# A helical minibinder against an Rv2179c-like exoribonuclease

The target is a bacterial 3'-5' exoribonuclease Rv2179c-like domain-containing protein: MRIFFDTEFTELGIDPQLISIGLVAEDGERTFYAELSDTYEDRQCSDFVREAVLPQLEGGDARMTFRELAERLAAWLAAFNGPVKLACDSLAWDWPWIQELFGELDTWPANVDGKPLLLTMNYLNNYDPFVETVEQAFRTLRRHHSLDDAKASRLGWIAAGGDIDWRTP

The starting binder has 76 residues: MSELKKLEELFDKVIDGEATDEELEEFIERAFRFYMYDEDNKVVFKMYMKLRKKDLEIYKLVRFVVMLYIEEELSQ

Co-folded model of the target and the binder:
Amino acid sequence: MRIFFDTEFTELGIDPQLISIGLVAEDGERTFYAELSDTYEDRQCSDFVREAVLPQLEGGDARMTFRELAERLAAWLAAFNGPVKLACDSLAWDWPWIQELFGELDTWPANVDGKPLLLTMNYLNNYDPFVETVEQAFRTLRRHHSLDDAKASRLGWIAAGGDIDWRTP
Amino acid sequence: MSELKKLEELFDKVIDGEATDEELEEFIERAFRFYMYDEDNKVVFKMYMKLRKKDLEIYKLVRFVVMLYIEEELSQ
Repeated sequence: MRIFFDTEFTELGIDPQLISIGLVAEDGERTFYAELSDTYEDRQCSDFVREAVLPQLEGGDARMTFRELAERLAAWLAAFNGPVKLACDSLAWDWPWIQELFGELDTWPANVDGKPLLLTMNYLNNYDPFVETVEQAFRTLRRHHSLDDAKASRLGWIAAGGDIDWRTP
Repeated sequence: MSELKKLEELFDKVIDGEATDEELEEFIERAFRFYMYDEDNKVVFKMYMKLRKKDLEIYKLVRFVVMLYIEEELSQ
């Protein structure tokens, strides 16, 4: 099972703070979305993040603490039947948040692959359809919203014909 | 000596506060290669968890420099 995720965080620096995370399974049906209530202050955010990311936050039931997010995400991933491989477009800037969240619980979920799928030219069967489809998806999806960014990545992965390691059932 | 054993030996020095600057730089470079090219990132995850508990400032530095190396490698 591929599960696509994206994160939003305060800055590209030494000590960024997580703002939100969104996940969508390859079936397009099962989703997870959360926003952090206890990790950052507005002044830690870059100008871009304050202008493009923060106004799109949903609030309400989506807001939770970092520990609560870690617990709920681990439970959500564990409920999948069989192995899970997480997919993102940035090994440097998205994948470390998975490690931070699992690190909060001091355990790696047993069904989650330790290696991400990178949504890049080297790992996708057809990169041009991926890029084109992601751009088309943002005509209706919210760019710089972590769940909608993950949904765009999933659509791109489908259009790419999957990744080099993917096998049909 | 395997690449994993070399990484583990350097990590032991870093976590104990005994690494020279050169040994810390070598640890970061080898951790970056495991992060990028190893079949399973759980080795680096376990090292990160221990380092974070022991010395948060060193952990943040290591994490940040590894992320910069990854970004540079992937931008080529």

The site centers on a helical stretch of the target that includes Trp95, Pro96, Gln99, Glu100, Phe102 and Gly103. Around it, target loops present Gly13 to Asp15, Leu91 to Trp93, Asp106 to Trp108, and Gly114 to Pro116. The binder meets this surface with helices 2, 3 and 4 and the loop after helix 2.

None of these binders has been made or assayed, so every structure and binding effect here is a prediction. Each design makes substitutions in the baseline, meaning the best binder so far, and is compared with it.

## Helix 4 and the loop after helix 2

The first design is Tyr37Gln/Arg63Gln/Glu71Arg. Binder Tyr37 only grazes target Lys115, while Glu71 hydrogen-bonds to and rests against target Trp93. Arg63 forms salt bridges with target Asp15 and Glu100 and a hydrogen bond to the Ile14 backbone. Predicted affinity falls sharply, and no reliable bound structure emerges. Removing a positive charge from between acidic residues is a plausible cause, but the other substitutions may contribute. The starting binder remains the baseline.

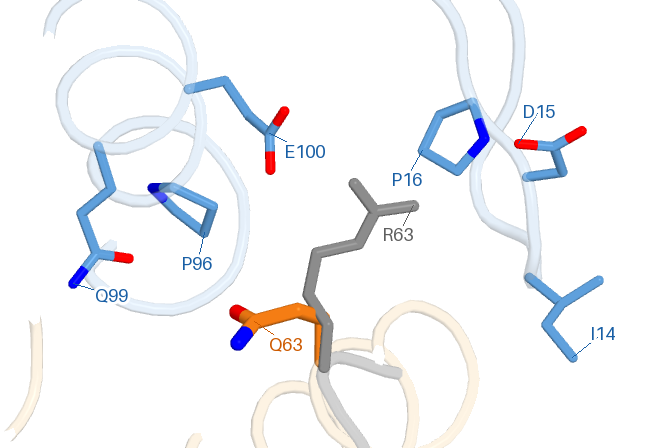
Arg63Gln near target Ile14, Asp15 and Glu100, with the old side chain in gray, the new one in orange and target residues in blue. Throughout, dashed lines are the polar contacts of just the one model drawn; the text goes by what most predictions agree on, which may be fewer bonds.

Asn41Ser shortens a binder loop residue that lightly touches target Trp95, Gln99 and Gly114 to Pro116. Predicted binding is essentially unchanged. The serine hydrogen-bonds to the target's Gly114 backbone, a bond that may merely replace one with water. The baseline keeps Asn41.

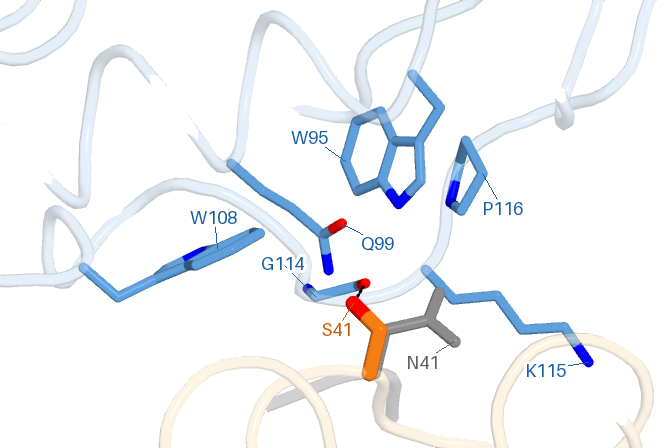
Asn41Ser beside target Trp95, Gln99, Gly114 and Lys115.

## Helix 3 and the edges of the site

Lys42Asn changes a helix 3 residue that lies against target Trp108 and Gly114. It is predicted to weaken binding. Asparagine hardly reaches Trp108, and binder Arg63 also loses its bonds to target Ile14 and Asp15. Lysine's hydrocarbon stem probably covers the tryptophan in a way that a short, polar side chain cannot, and Lys42 stays.

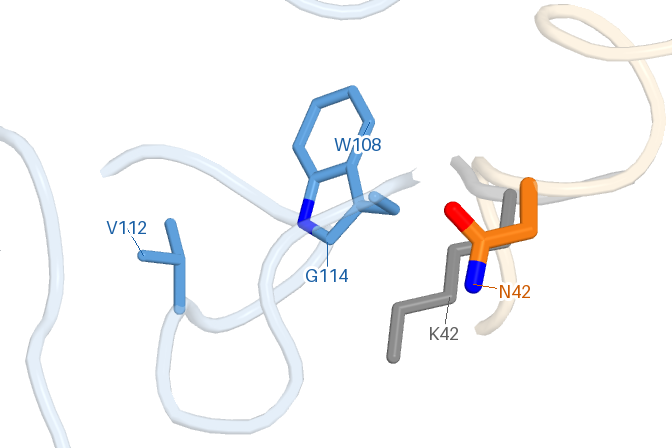
Lys42Asn with target Trp108, Val112 and Gly114.

Leu74Pro sits near the end of helix 4, where the leucine just brushes target Leu91. This design is predicted to bind much worse and is dropped. Proline makes no lasting target contact. Binder Tyr35 shifts its hydrogen bond from target Gln99 to Trp95, and binder Phe45 loses contact with target Thr107. These changes hardly explain so large a loss. Proline lacks a backbone NH, so it may distort the helical turn carrying binder Ile70 and Glu71.

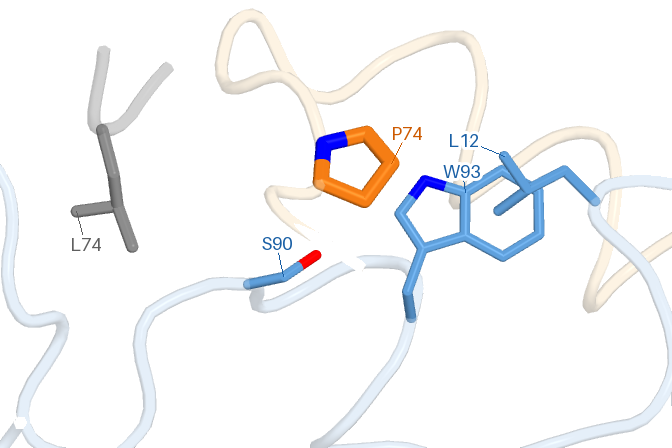
Leu74Pro near target Leu12, Ser90 and Trp93, with the old binder laid onto the new pose.

Arg52Glu alters a helix 3 residue that forms a salt bridge with target Glu100 and hydrogen-bonds to the Gly103 backbone. Predicted binding is far weaker, and the binder finds no convincing placement. The likely reason is repulsion, since the new carboxylate would face an acidic part of the target. Arg52 is retained.

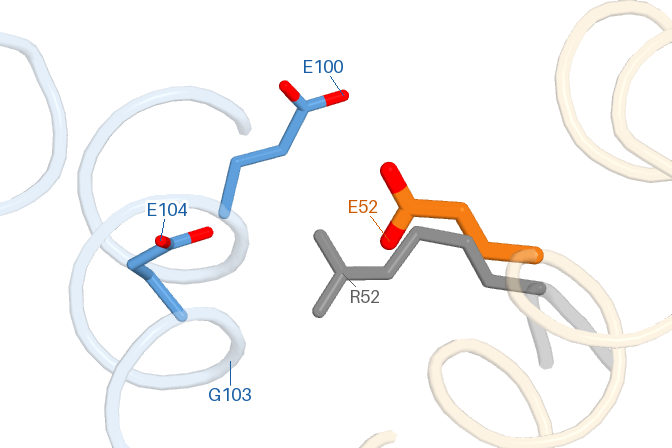
Arg52Glu with target Glu100, Gly103 and Glu104.

Glu39Trp enlarges a binder loop residue that has only marginal contact with target Lys115. Predicted affinity stays about level. The indole ring settles against Lys115, but this peripheral contact apparently adds little, and the substitution is not adopted.

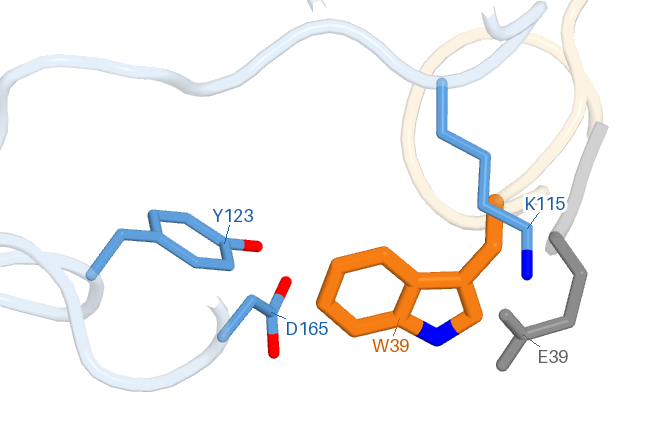
Glu39Trp with target Lys115, Tyr123 and Asp165.

## The target's Gln99 to Trp108 surface and acidic patch

Phe45Met replaces a helix 3 ring that nestles among target Gln99, Phe102, Gly103, Thr107 and Trp108. The substitution is predicted to weaken binding greatly. Methionine keeps contact only with Gln99 and Trp108, and binder Arg52 loses its hydrogen bond to the target's Gly103 backbone. Hydrophobicity alone seems insufficient here, as a narrow, flexible chain covers less of the pocket than a flat ring. The baseline is unchanged.

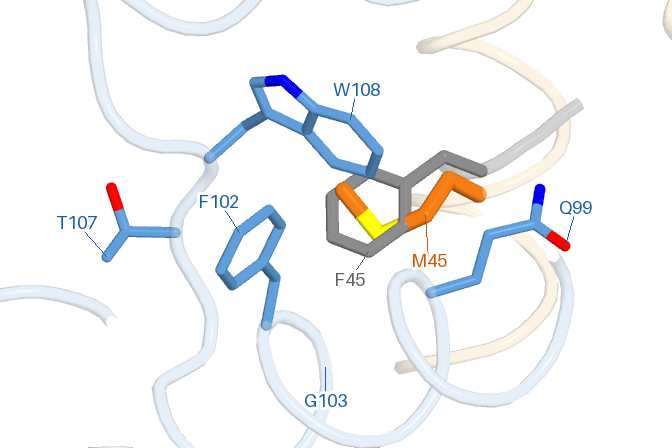
Phe45Met among target Gln99, Phe102, Gly103, Thr107 and Trp108.

Met49His/Lys53Arg/Arg63Asn spans helices 3 and 4. Binder Met49 rests on target Gly103 and Asp106, Lys53 pairs with Asp106, and Arg63 bonds to target Ile14, Asp15 and Glu100. Predicted affinity drops steeply, with no trustworthy complex to inspect, and the design is set aside. As in the first design, position 63 loses its charge and reach, although the effects at 49 and 53 cannot be separated from that.

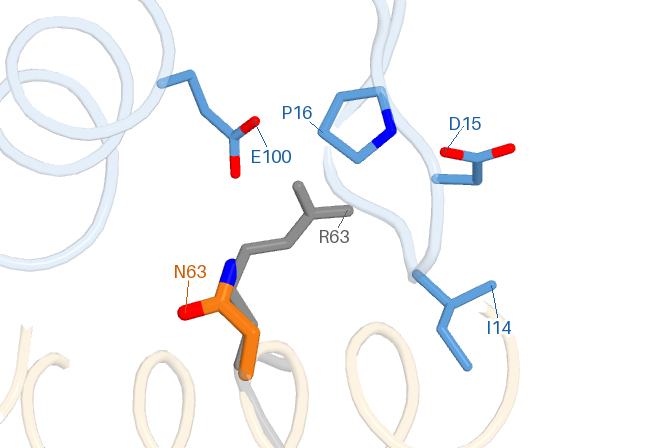
Arg63Asn near target Ile14, Asp15, Pro16 and Glu100, with the variant laid onto the earlier design's pose.

Phe45Trp returns to the ring surrounded by target Gln99, Phe102, Gly103, Thr107 and Trp108. It is predicted to strengthen binding. Tryptophan keeps all of that packing and adds a hydrogen bond to the Gln99 backbone. Nearby, binder Met49 now lies against target Gln99 and Glu100, though the hydrogen bonds from binder Tyr35 to Gln99 and from Arg52 to Gly103 disappear. The indole probably suits the pocket because it combines a broad aromatic face with an NH donor. This design becomes the baseline.

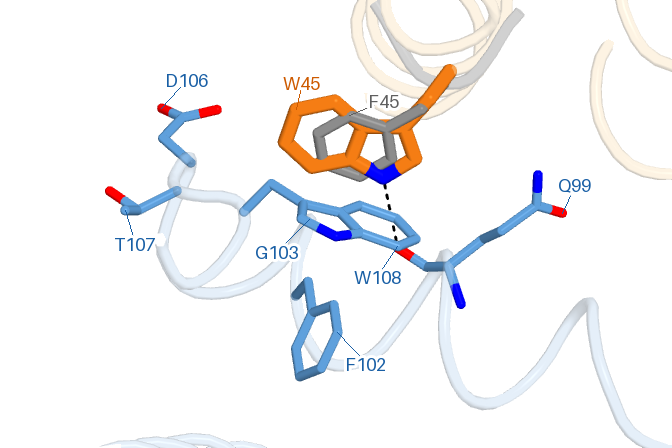
Phe45Trp among target Gln99, Phe102, Gly103, Thr107 and Trp108.

Trp45Asn/Tyr59Lys/Arg63Tyr changes that tryptophan along with two helix 4 residues. Binder Tyr59 touches and hydrogen-bonds to target Glu100. Arg63 bridges target Asp15 and Glu100 and, in this baseline, bonds to the Pro16 backbone. The design is predicted to bind far worse and yields no dependable pose. Asparagine is presumably too small for the pocket at 45, but the other changes also remove side chains that engage Glu100. None is kept.

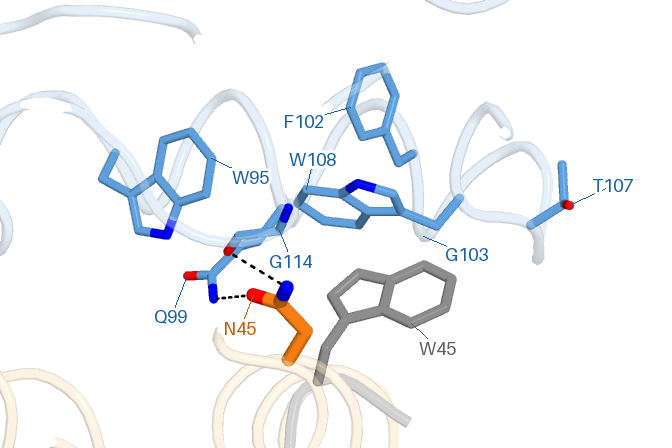
Trp45Asn with target Gln99, Phe102, Gly103 and Trp108.

Arg52Lys swaps one basic residue for another, where the arginine lies against target Glu100 and pairs with its charge. Predicted binding is about the same. Lysine preserves the salt bridge, while several contacts elsewhere come and go. Set beside Arg52Glu, this suggests that the charge matters more than which side chain carries it. The baseline keeps arginine.

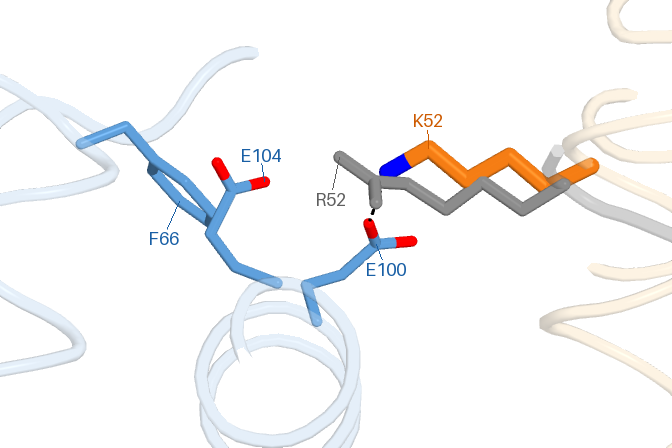
Arg52Lys with target Phe66, Glu100 and Glu104.

Met36Val/Arg52Lys/Arg63Trp repeats that swap with two additions. Met36, on helix 2, touches target Leu91 and bonds through its backbone to Lys115. Arg52 pairs with target Glu100, and Arg63 engages Asp15, Pro16 and Glu100. Predicted affinity falls a long way, so the design is discarded. Val36 keeps the methionine's contacts and Lys52 keeps the salt bridge, but Trp63 only rests on target Pro96. The lost polar contacts make position 63 the leading suspect, though it is not tested alone.

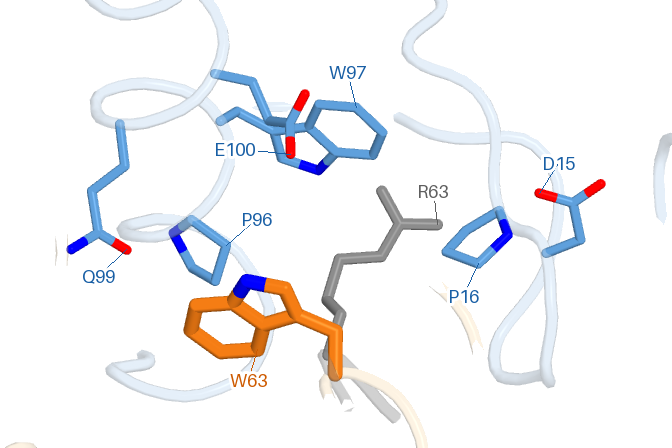
Arg63Trp with target Asp15, Pro16, Pro96 and Glu100.

## The target's Leu91 to Pro96 surface

Asp12Glu/Tyr35Gln/Met67Ala involves three binder helices. Asp12, on helix 1, has no stable target contact. Tyr35, on helix 2, now lies against target Trp95 and hydrogen-bonds to it and to the Gly114 backbone. Met67, on helix 4, covers target Ala92, Trp93 and Pro96. Predicted binding is stronger, and all three substitutions enter the baseline.

Binder Glu12 stays clear of the target, Gln35 only skims target Leu91, Trp95 and Gln99, and Ala67 still touches Ala92 and Trp93. Binder Arg63 now lies on target Pro96 and hydrogen-bonds to Gln99 in place of its salt bridges, while binder Lys53 loses its pairing with Asp106. Smaller side chains may let the helices seat differently, but the contacts do not clearly explain the gain, and no single substitution can be credited.

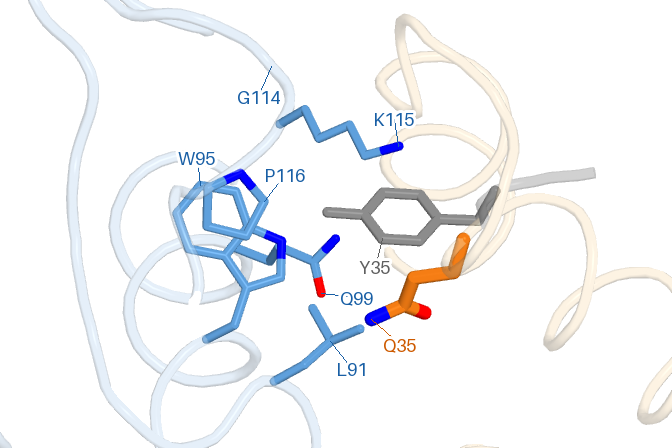
Tyr35Gln with target Leu91, Trp95, Gln99 and Gly114.

In Tyr48Lys/Met49Ala/Ile70Leu, binder Tyr48 starts out barely reaching target Gln99. Met49 covers target Gln99, Glu100 and Gly103, and Ile70 sits on Leu91 and Ala92. The combination is predicted to bind worse and is not carried forward. Lys48 gains a hydrogen bond to Gln99 and Leu70 keeps the isoleucine's contacts, but Ala49 only grazes Gly103. Binder Arg63 also lets go of Pro96 and Gln99. Lost packing at 49, or competition between Lys48 and Arg63 for Gln99, could be responsible.

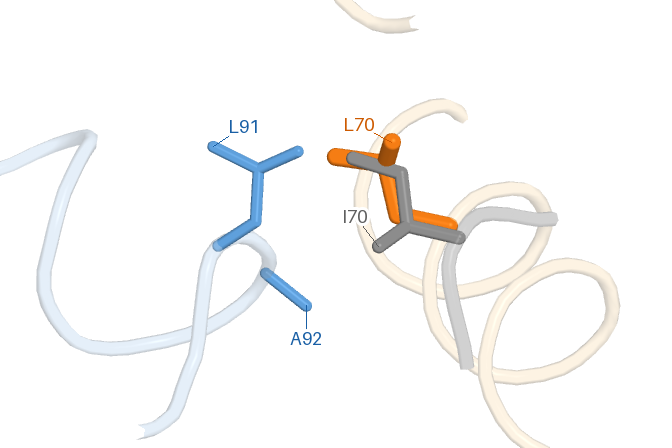
Ile70Leu against target Leu91 and Ala92.

## The target's Ile14 and Trp108 loops

Glu39Tyr/Arg63Trp/Phe64Trp changes the binder's light contact with target Lys115, the arginine on Pro96 and Gln99, and the ring against Gly13, Ile14 and Trp93. Predicted binding is much weaker. Tyr39 still scarcely touches Lys115. Trp63 spreads over target Pro16, Pro96, Trp97 and Glu100 without the bond to Gln99, and Trp64 retains only Ile14. Binder Asp38 also loses its backbone bond to Lys115. Adjacent indoles may crowd each other, and an uncharged ring may be a poor neighbor for Glu100. The baseline stands.

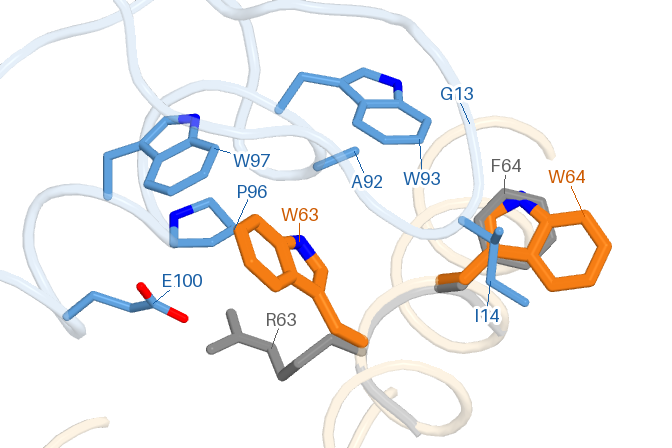
Arg63Trp and Phe64Trp with target Gly13, Ile14, Trp93, Pro96, Trp97 and Glu100.

Met36Val/Arg52Lys/Phe64Tyr revisits the same three regions of the binder as Met36Val/Arg52Lys/Arg63Trp. Met36 now only brushes target Leu91 and Lys115, Arg52 pairs with Glu100, and Phe64 lies against Gly13, Ile14 and Trp93. Predicted affinity holds roughly steady, and the design is not adopted. Val36 makes a backbone bond to Lys115, Lys52 keeps the salt bridge, and Tyr64 preserves the phenylalanine's contacts, probably because its ring has the same shape. Tolerance of Met36Val/Arg52Lys here further implicates Arg63Trp in the earlier loss, although the baselines differ.

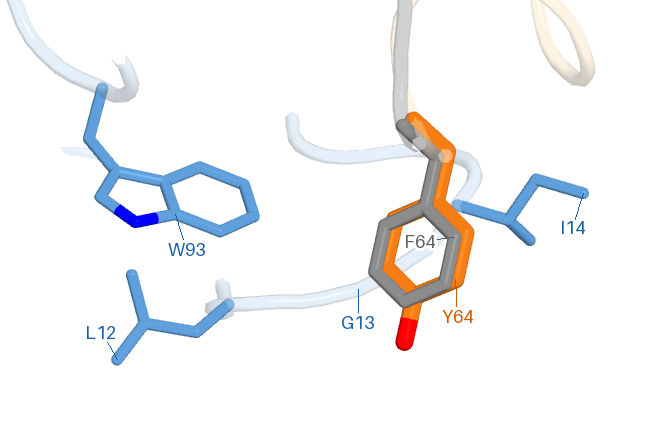
Phe64Tyr with target Leu12, Gly13, Ile14 and Trp93.

Lys42Leu removes the charge from the binder residue lying on target Trp108 and Gly114. It is predicted to leave binding about as it was. Leucine keeps both contacts, and binder Lys53 regains its salt bridge with target Asp106. Together with Lys42Asn, this suggests that position 42 needs nonpolar surface more than charge. Lys42 remains.

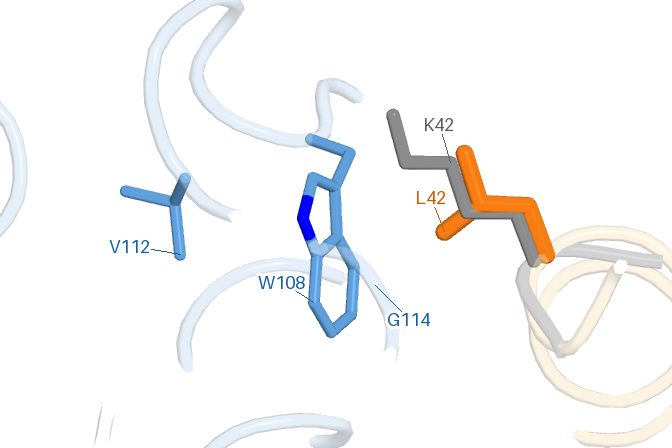
Lys42Leu with target Trp108, Val112 and Gly114.

## The interface as a whole

The best design carries Asp12Glu/Tyr35Gln/Phe45Trp/Met67Ala: MSELKKLEELFEKVIDGEATDEELEEFIERAFRFQMYDEDNKVVWKMYMKLRKKDLEIYKLVRFVVALYIEEELSQ

It is predicted to bind far better than the starting binder, and its interface is modelled with confidence.

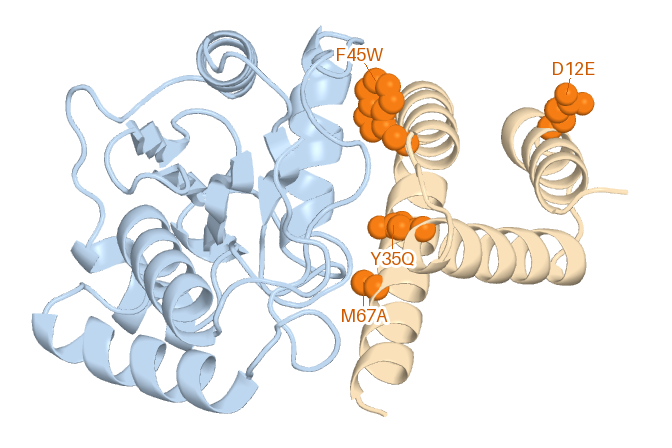
The final complex, with the target in pale blue, the binder in pale orange and side chains that differ from the start as orange spheres.

On binder helix 3, the predictions favor a large aromatic at 45, best of all a tryptophan that fills the pocket by target Phe102 and Trp108 and bonds to the Gln99 backbone. They favor a positive charge at 52 for target Glu100 and a side chain with nonpolar reach, lysine or leucine, at 42. Met49 appears worth keeping, though it changes only in combinations.

On helix 4, they favor arginine at 63. Every design that replaces it has much weaker predicted binding, although each carries other substitutions too. Phenylalanine or tyrosine suits 64, against target Ile14 and Trp93. The best design has alanine at 67 and glutamine at 35, so neither position seems to need bulk. The modelled interface also retains binder Tyr59 on target Glu100, Lys60 on Asp15, Ile70 on Leu91 and Ala92, Glu71 on Trp93, and the Asp38 backbone on Lys115.

The predictions disfavor a negative charge at 52, a nonaromatic side chain at 45, a short polar one at 42 and proline at 74. Extra contacts from binder loop positions 39 and 41 bring no clear predicted benefit.